# A nanobody on the helical face of an HPr domain

## The surface and the first parent

Picture a small bacterial protein with a shallow, mixed surface: two stretches of helix and the loops beside them, with greasy patches from valine, alanine, leucine and phenylalanine broken up by acidic aspartates. That is the surface our binder covers. The target is an HPr domain-containing protein from Paenibacillaceae, and HPr domains are best known as phosphate carriers in bacterial sugar uptake. The binder is a nanobody, a single antibody domain that reaches its target with three loops, CDR1 to CDR3, and here with some framework residues too.

Every structure here is modelled, and every effect on binding comes from a computed interface score, not from an experiment.

Target sequence: MSGIGTKEIIDINRTASGFESSIVLHAGGRCIDVKSILGLTVTLVRDECYTLEIHGPDEVDAAVALLDAFAAAGLRVRMK

Starting nanobody: EVQLVESGGGLVQAGGSLRLSCVASGINGSLDYAAWYRQPPGNERDWVATIGIVSILYADSVKGRFTVSRDNAKNTLYLQMNSLEPEDTATYYCWDFRRKIWGQGTLVTVSS

The two are predicted to dock like this:
Amino acid sequence: MSGIGTKEIIDINRTASGFESSIVLHAGGRCIDVKSILGLTVTLVRDECYTLEIHGPDEVDAAVALLDAFAAAGLRVRMK
Amino acid sequence: EVQLVESGGGLVQAGGSLRLSCVASGINGSLDYAAWYRQPPGNERDWVATIGIVSILYADSVKGRFTVSRDNAKNTLYLQMNSLEPEDTATYYCWDFRRKIWGQGTLVTVSS
Repeated sequence: MSGIGTKEIIDINRTASGFESSIVLHAGGRCIDVKSILGLTVTLVRDECYTLEIHGPDEVDAAVALLDAFAAAGLRVRMK
Repeated sequence: EVQLVESGGGLVQAGGSLRLSCVASGINGSLDYAAWYRQPPGNERDWVATIGIVSILYADSVKGRFTVSRDNAKNTLYLQMNSLEPEDTATYYCWDFRRKIWGQGTLVTVSS
């Protein structure tokens, strides 16, 4: 299992886009805006562990939703 | 029409317990993404706990004392509150953050 599917990427992106908070994924030394579908399609692989950074008025609700969305996609993430 | 209705609030002495319920009606699907917030008298609404499909987060002030849970068959969200303190006095609100719907609130008063 080497790649992540288009459906999973779209689900993650749409989940993030429903929140006002800033949602950033740290992948090694890269920072990706999770609300950018293009950023997600070139970055996500199943063998990496990513760090989410979320700031804004709905940040805690966004954190729960994004942790779930990444887990549903089979990706390992933690909160920064 | 989607509605959230909280219940289970009341007067309780410090050290006591209460269980709050939030029943969702008129929803298409499940109450998968929900939260509890509270508004102490004369203060702003504070976050208490948020529950998703597998993830749960608690405010530091309630960790170890409060437990959120869900019964999807009944579209009901629960908040079990143990070891209550006077500072837990507030109106407690159920929040569906995917559908952006607030409940009407249930008052919890903790006396010393």

Residues are numbered straight along each chain, so the nanobody numbers don't follow an antibody scheme.

In the starting design, the target's Asp61 is a busy spot: the binder's Tyr37, Thr50 and Trp95 all hydrogen-bond to it. Further along the same helix, the target's Asp68 takes backbone hydrogen bonds from the binder's Ile53, Val54 and Ser55, plus one from the Ser55 side chain. Between and around these aspartates, the binder's Trp47, Leu57, Phe97 and Tyr33 rest on the target's nonpolar residues. This design is our first parent. Each mutation is made on the current parent, and a design replaces the parent only when it is predicted to bind better.

## The CDR3 edge, near Thr15

We begin with Arg98Ile, in the binder's CDR3. Predicted affinity is essentially unchanged, and the parent stays. In the parent, Arg98 only grazes the target's Thr15, and the new isoleucine has no steady contact at all. Elsewhere, the model loses two hydrogen bonds, from the binder's Tyr37 to the target's Asp61 and from the binder's Lys100 to the backbone of the target's Gly18. The contacts don't explain why those losses leave the prediction level. What we can infer is that Arg98 itself contributes little.

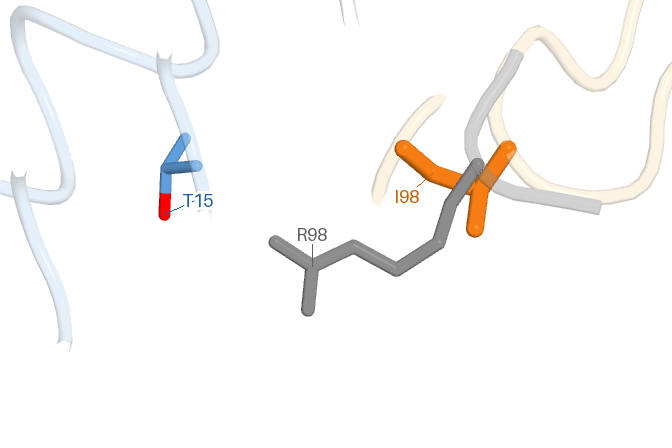
Close-up of Arg98Ile beside the target's Thr15, with the old side chain in gray, the new one in orange and the target residue in blue. Here and below, any dashes link polar atoms that lie close in one sampled model; a bond that most other predictions lack is treated as absent in the text.

## CDR2 along the helix, from Asp61 to Asp68

Now to CDR2, and the mutation Val54Ile. It makes no real difference to predicted binding, so the parent is kept. The binder's residue 54 holds the target's Asp68 through its backbone, and that hydrogen bond survives the change. The larger isoleucine also touches Asp68 with its side chain. A likely reason for the flat result is that a slightly bigger greasy group gains little against a charged residue.

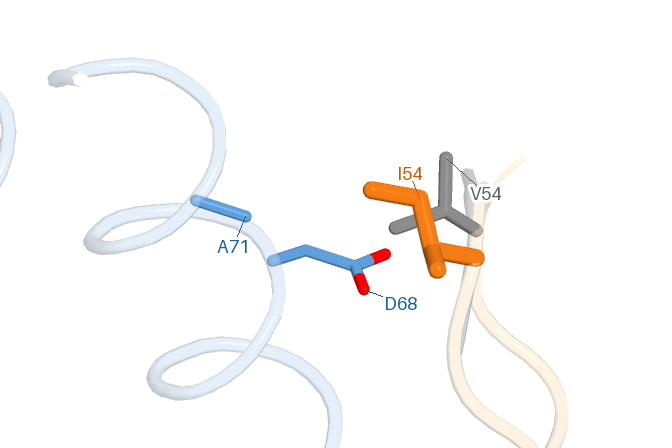
Close-up of Val54Ile with the target's Asp68 and Ala71.

The next design carries Thr50Lys. Predicted affinity decreases, and the parent stays. Thr50 sits in CDR2 facing the target's Asp61 and Val64, touching both and hydrogen-bonding to the aspartate. A lysine might seem a natural partner for an acidic residue, yet the model can't place this design with confidence, so we have no reliable new contacts to read. Perhaps the long, charged chain fits poorly where a small side chain had been resting partly on a valine.

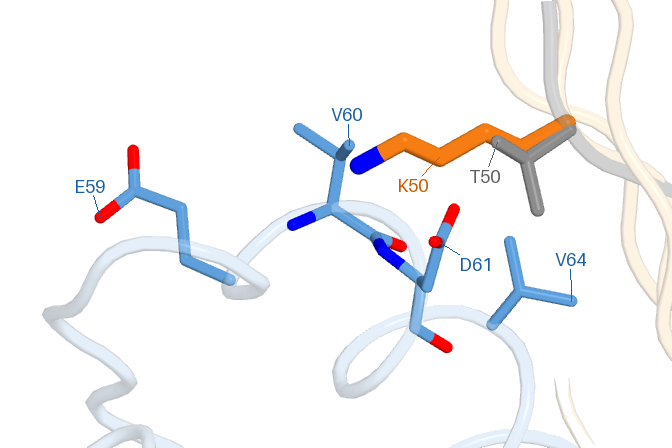
Close-up of Thr50Lys, laid onto the parent's pose, with the target's Glu59, Val60, Asp61 and Val64.

At the far end of CDR2 we try Leu57Val. This is expected to hurt binding, and the parent remains in place. Leu57 rests against the target's Val64, one nonpolar side chain on another. Valine keeps the greasy character but is smaller, so it probably covers less of that patch. The binding pose is uncertain here, so that is as far as the reasoning goes.

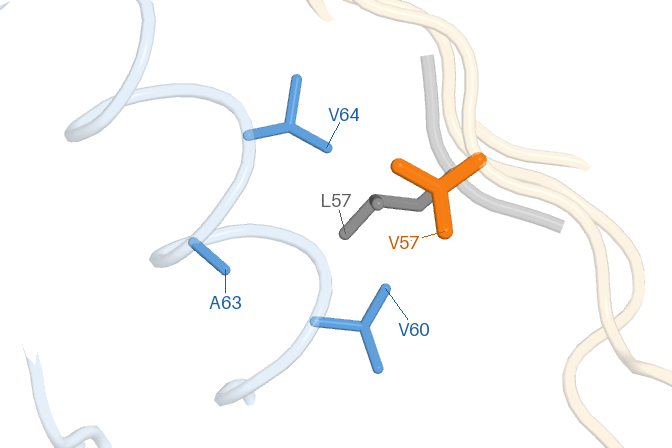
Close-up of Leu57Val with the target's Val60, Ala63 and Val64.

Ile53Val comes next, also in CDR2. The predicted effect is negligible, and we keep the parent. The binder's residue 53 reaches the target's Asp68 through its backbone, before and after. Since the side chain makes no listed contact in either design, trimming it slightly would be expected to matter little.

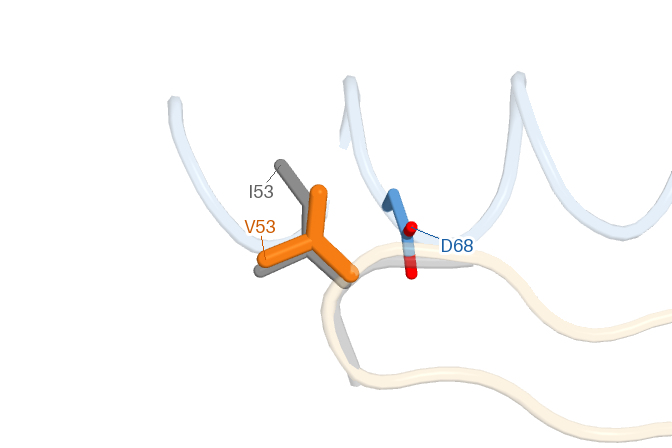
Close-up of Ile53Val with the target's Asp68.

Two positions along, the mutation is Ser55Thr. Predicted affinity increases, and this design becomes the new parent. Ser55 is already well connected: it touches the target's Val64 and Leu67, and it hydrogen-bonds to Asp68 through both backbone and side chain. Threonine keeps every one of those contacts, so the contact list alone doesn't account for the gain. Threonine does have the same hydroxyl plus one extra methyl group, and that added bulk beside a valine and a leucine may be what helps.

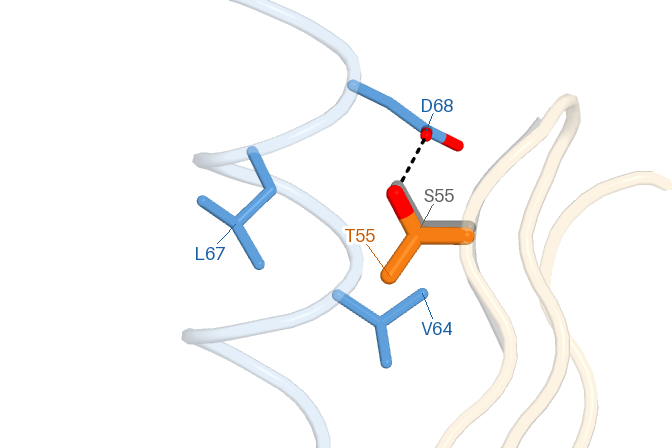
Close-up of Ser55Thr with the target's Val64, Leu67 and Asp68.

We return to the binder's position 57, this time with Leu57Phe. A large predicted loss follows, and the Thr55 parent stands. Leucine's contact with the target's Val64 is the one at stake. Phenylalanine is greasy too, but it is bulkier, and the model finds no dependable placement for the design. Together with the valine result, this suggests that the spot is sensitive to size as well as to greasiness.

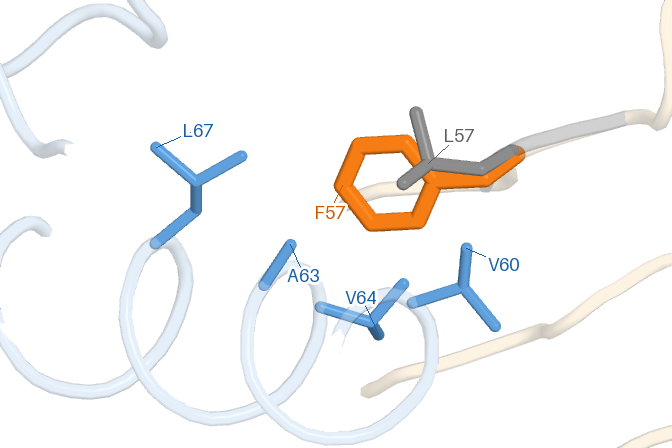
Close-up of Leu57Phe, laid onto the parent's pose, with the target's Val60, Ala63, Val64 and Leu67.

Back at the binder's position 50, the mutation is Thr50His. Here we see a large predicted gain, and the design is carried forward as the parent. The threonine touches the target's Asp61 and Val64 and hydrogen-bonds to Asp61. Histidine does all of that and reaches the target's Val60 as well. Nearby, the binder's Phe97 now also touches Val64. A reasonable inference is that histidine is large enough to cover the valines and polar enough to keep its bond with the aspartate.

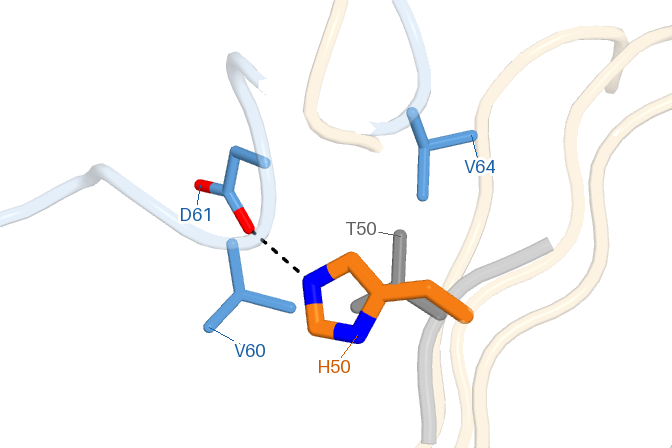
Close-up of Thr50His with the target's Val60, Asp61 and Val64.

## The aromatic residues of CDR3 and CDR1

In CDR3 we test Phe97Tyr. Predicted affinity drops sharply, and the parent holds. In the parent, Phe97 lies against the target's Phe19, Asp61 and Val64. Tyrosine has the same ring with a hydroxyl added, so the change looks small on paper, but the modelled complex is no longer well defined. One possible reason is that the extra polar group is unwelcome in a largely nonpolar setting.

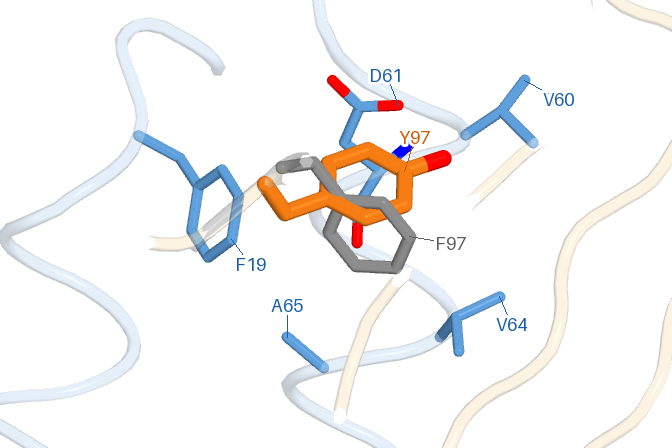
Close-up of Phe97Tyr, laid onto the parent's pose, with the target's Phe19, Val60, Asp61, Val64 and Ala65.

Over in CDR1, the mutation is Tyr33Lys. It is expected to hurt, and badly, so the parent doesn't change. Tyr33 sits over the target's Ala65 and Asp68. Lysine could in principle be drawn to that aspartate, but it gives up the aromatic ring, and no trustworthy arrangement emerges. The likely cost is the loss of a broad, flat surface against the helix, which a possible charge attraction doesn't repay.

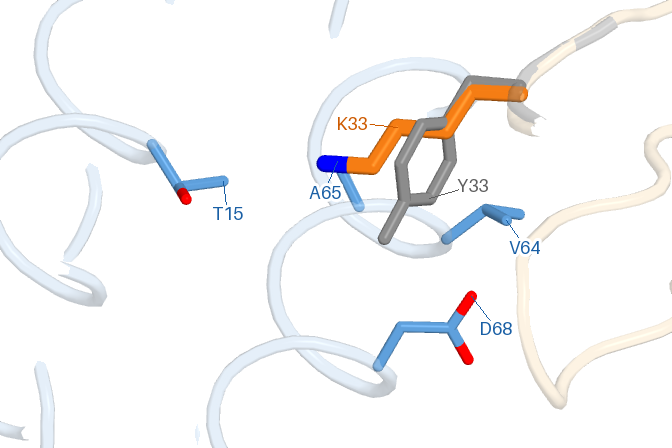
Close-up of Tyr33Lys, laid onto the parent's pose, with the target's Thr15, Val64, Ala65 and Asp68.

## The middle of CDR2, facing Val64 and Asp68

At the binder's position 55, where the parent now has threonine, we make Thr55Ile. The result is a large predicted loss, and the parent stays. Isoleucine is close to threonine in size but has no hydroxyl, so the side-chain hydrogen bond to the target's Asp68 disappears while the backbone one remains. The contact with Val64 goes too. Elsewhere, the binder's Trp47 and His50 lose their hold on Val60, and His50 no longer rests against Asp61. There are gains, including a salt bridge from the binder's Lys100 to the target's Asp58, but they don't offset the damage. The missing hydroxyl is the simplest suspect.

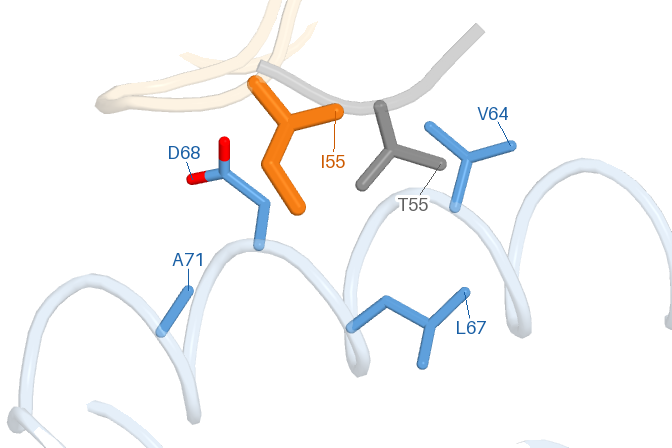
Close-up of Thr55Ile with the target's Val64, Leu67, Asp68 and Ala71.

The same position gets another mutation, Thr55Met. Again predicted affinity falls a long way, and the parent is unchanged. Methionine is longer and flexible, and it also lacks the hydroxyl that serves Asp68. The model doesn't settle on a pose, so we can't list what replaces the old contacts, but the outcome fits the same explanation as isoleucine.

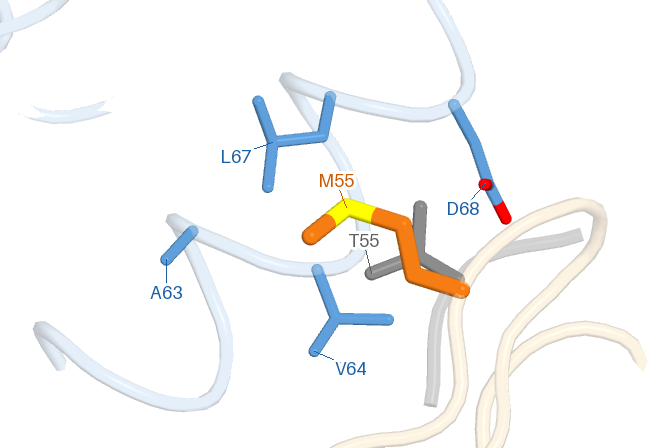
Close-up of Thr55Met, laid onto the parent's pose, with the target's Ala63, Val64, Leu67 and Asp68.

A few residues earlier in CDR2 lies a glycine, and the mutation is Gly52Ile. A steep predicted loss results, and we stay with the parent. Gly52 makes only light contact with the target's Val64 and Asp68. It has no side chain, and isoleucine puts a bulky one into that space. Crowding is the natural inference, though the pose is too unsure to show it.

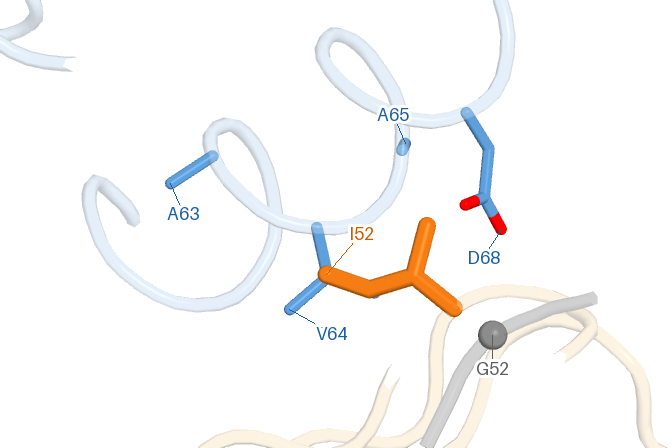
Close-up of Gly52Ile, laid onto the parent's pose, with the target's Ala63, Val64, Ala65 and Asp68.

## CDR1 over Thr15, Phe19 and Ala65

We come back to the binder's position 33 with Tyr33Trp. Predicted affinity increases, and this design takes over as the parent. Tyrosine touches the target's Ala65 and Asp68. Tryptophan keeps Ala65, leaves Asp68, and reaches across to Thr15 and Phe19. The binder's Val54 now touches Asp68 with its side chain. The larger aromatic surface probably helps by spanning more of the target, which also agrees with the poor showing of lysine here.

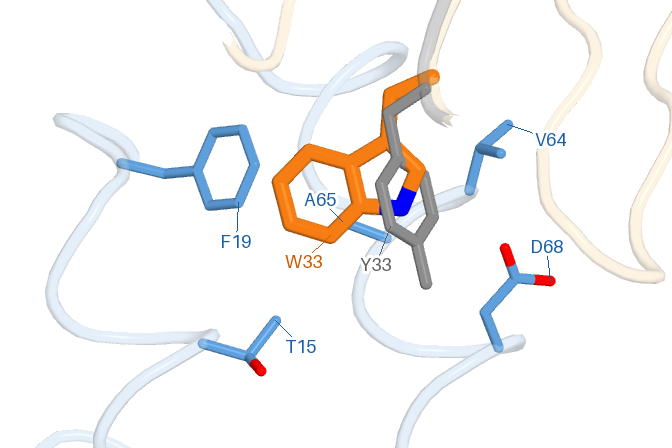
Close-up of Tyr33Trp with the target's Thr15, Phe19, Val64, Ala65 and Asp68.

## CDR2 once more, at Gly52 and His50

On the Trp33 parent, we try Gly52Met. Binding is predicted to weaken greatly, and the parent is retained. Methionine is slimmer and more flexible than isoleucine, but it still fills space that glycine leaves open beside the target's Val64 and Asp68. Once more the model offers no firm pose, and crowding remains the inference that fits both variants.

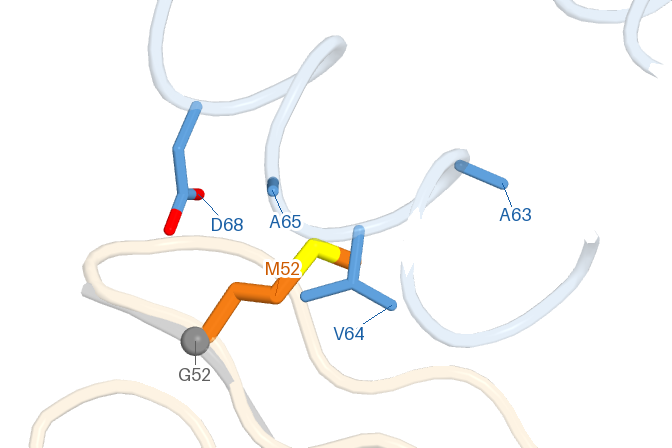
Close-up of Gly52Met, laid onto the parent's pose, with the target's Ala63, Val64, Ala65 and Asp68.

At the binder's position 50, now a histidine, the mutation is His50Lys. The prediction is a large loss, and the parent stands. This time the contacts can be read. Lysine does form a salt bridge with the target's Asp61 and still touches Val60, but it loses the contact with Val64, and the binder's Tyr37 loses its hydrogen bond to Asp61. So the charge pairing forms and still doesn't pay, perhaps because lysine covers the nonpolar surface less well than histidine.

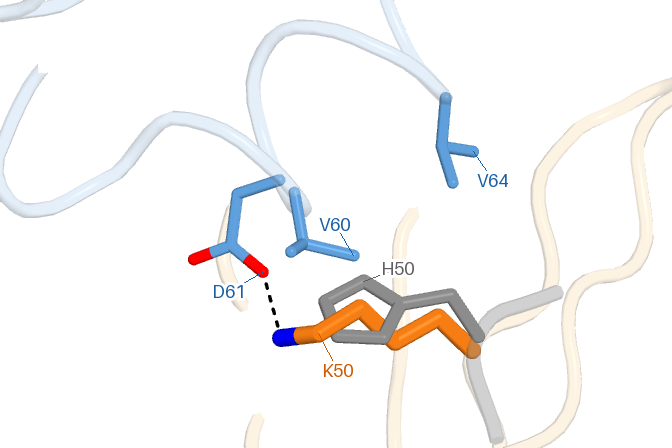
Close-up of His50Lys with the target's Val60, Asp61 and Val64.

## The design that stands at the end

The best design is the Trp33 parent, which combines Tyr33Trp + Thr50His + Ser55Thr. Its predicted affinity is far better than that of the starting nanobody, and its modelled interface is confident.

Final nanobody: EVQLVESGGGLVQAGGSLRLSCVASGINGSLDWAAWYRQPPGNERDWVAHIGIVTILYADSVKGRFTVSRDNAKNTLYLQMNSLEPEDTATYYCWDFRRKIWGQGTLVTVSS

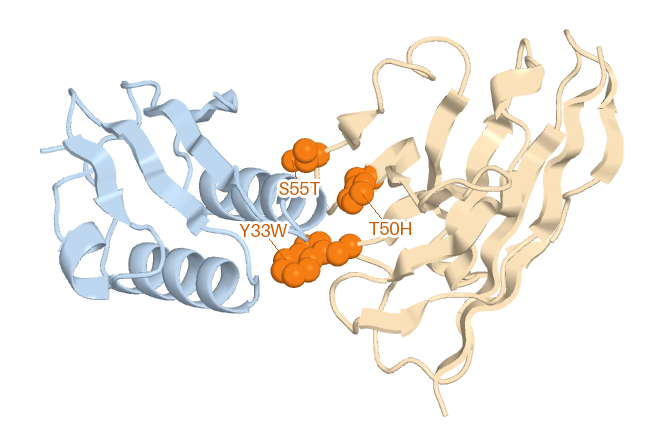
The whole final complex, with the target in pale blue, the binder in pale orange and the side chains that differ from the start as orange spheres.

## What this target wants from a binder

The predictions favor a binder that treats the two aspartates as anchors and covers the nonpolar surface around them.

Facing the target's Asp61, Val60 and Val64, binder position 50 favors a side chain that can hydrogen-bond and also cover the valines. Histidine does this best, threonine less well, and lysine is disfavored in both parents where it is tried. Facing Asp68, position 55 favors a small side chain with a hydroxyl, with threonine ahead of serine; isoleucine and methionine are best avoided.

For the nonpolar surface, position 33 favors a broad aromatic, tryptophan over tyrosine, and not lysine. Position 57 favors leucine over the smaller valine or the bulkier phenylalanine. Position 97 favors phenylalanine over tyrosine, and position 52 is best left as glycine, since both larger side chains tried there are costly.

Some positions are forgiving. Swapping isoleucine and valine at 53 or 54 changes little, as the backbone does the main work there, and Arg98 can become isoleucine without a clear penalty. The binder's Tyr37, Trp47 and Trp95 also contact the target in the final model, but they are never mutated here, so their importance is only presumed.

The broader lesson is to be wary of answering an acidic patch with lysine. On this surface, the predictions favor side chains that pair with the aspartates while still fitting the greasy ground between them.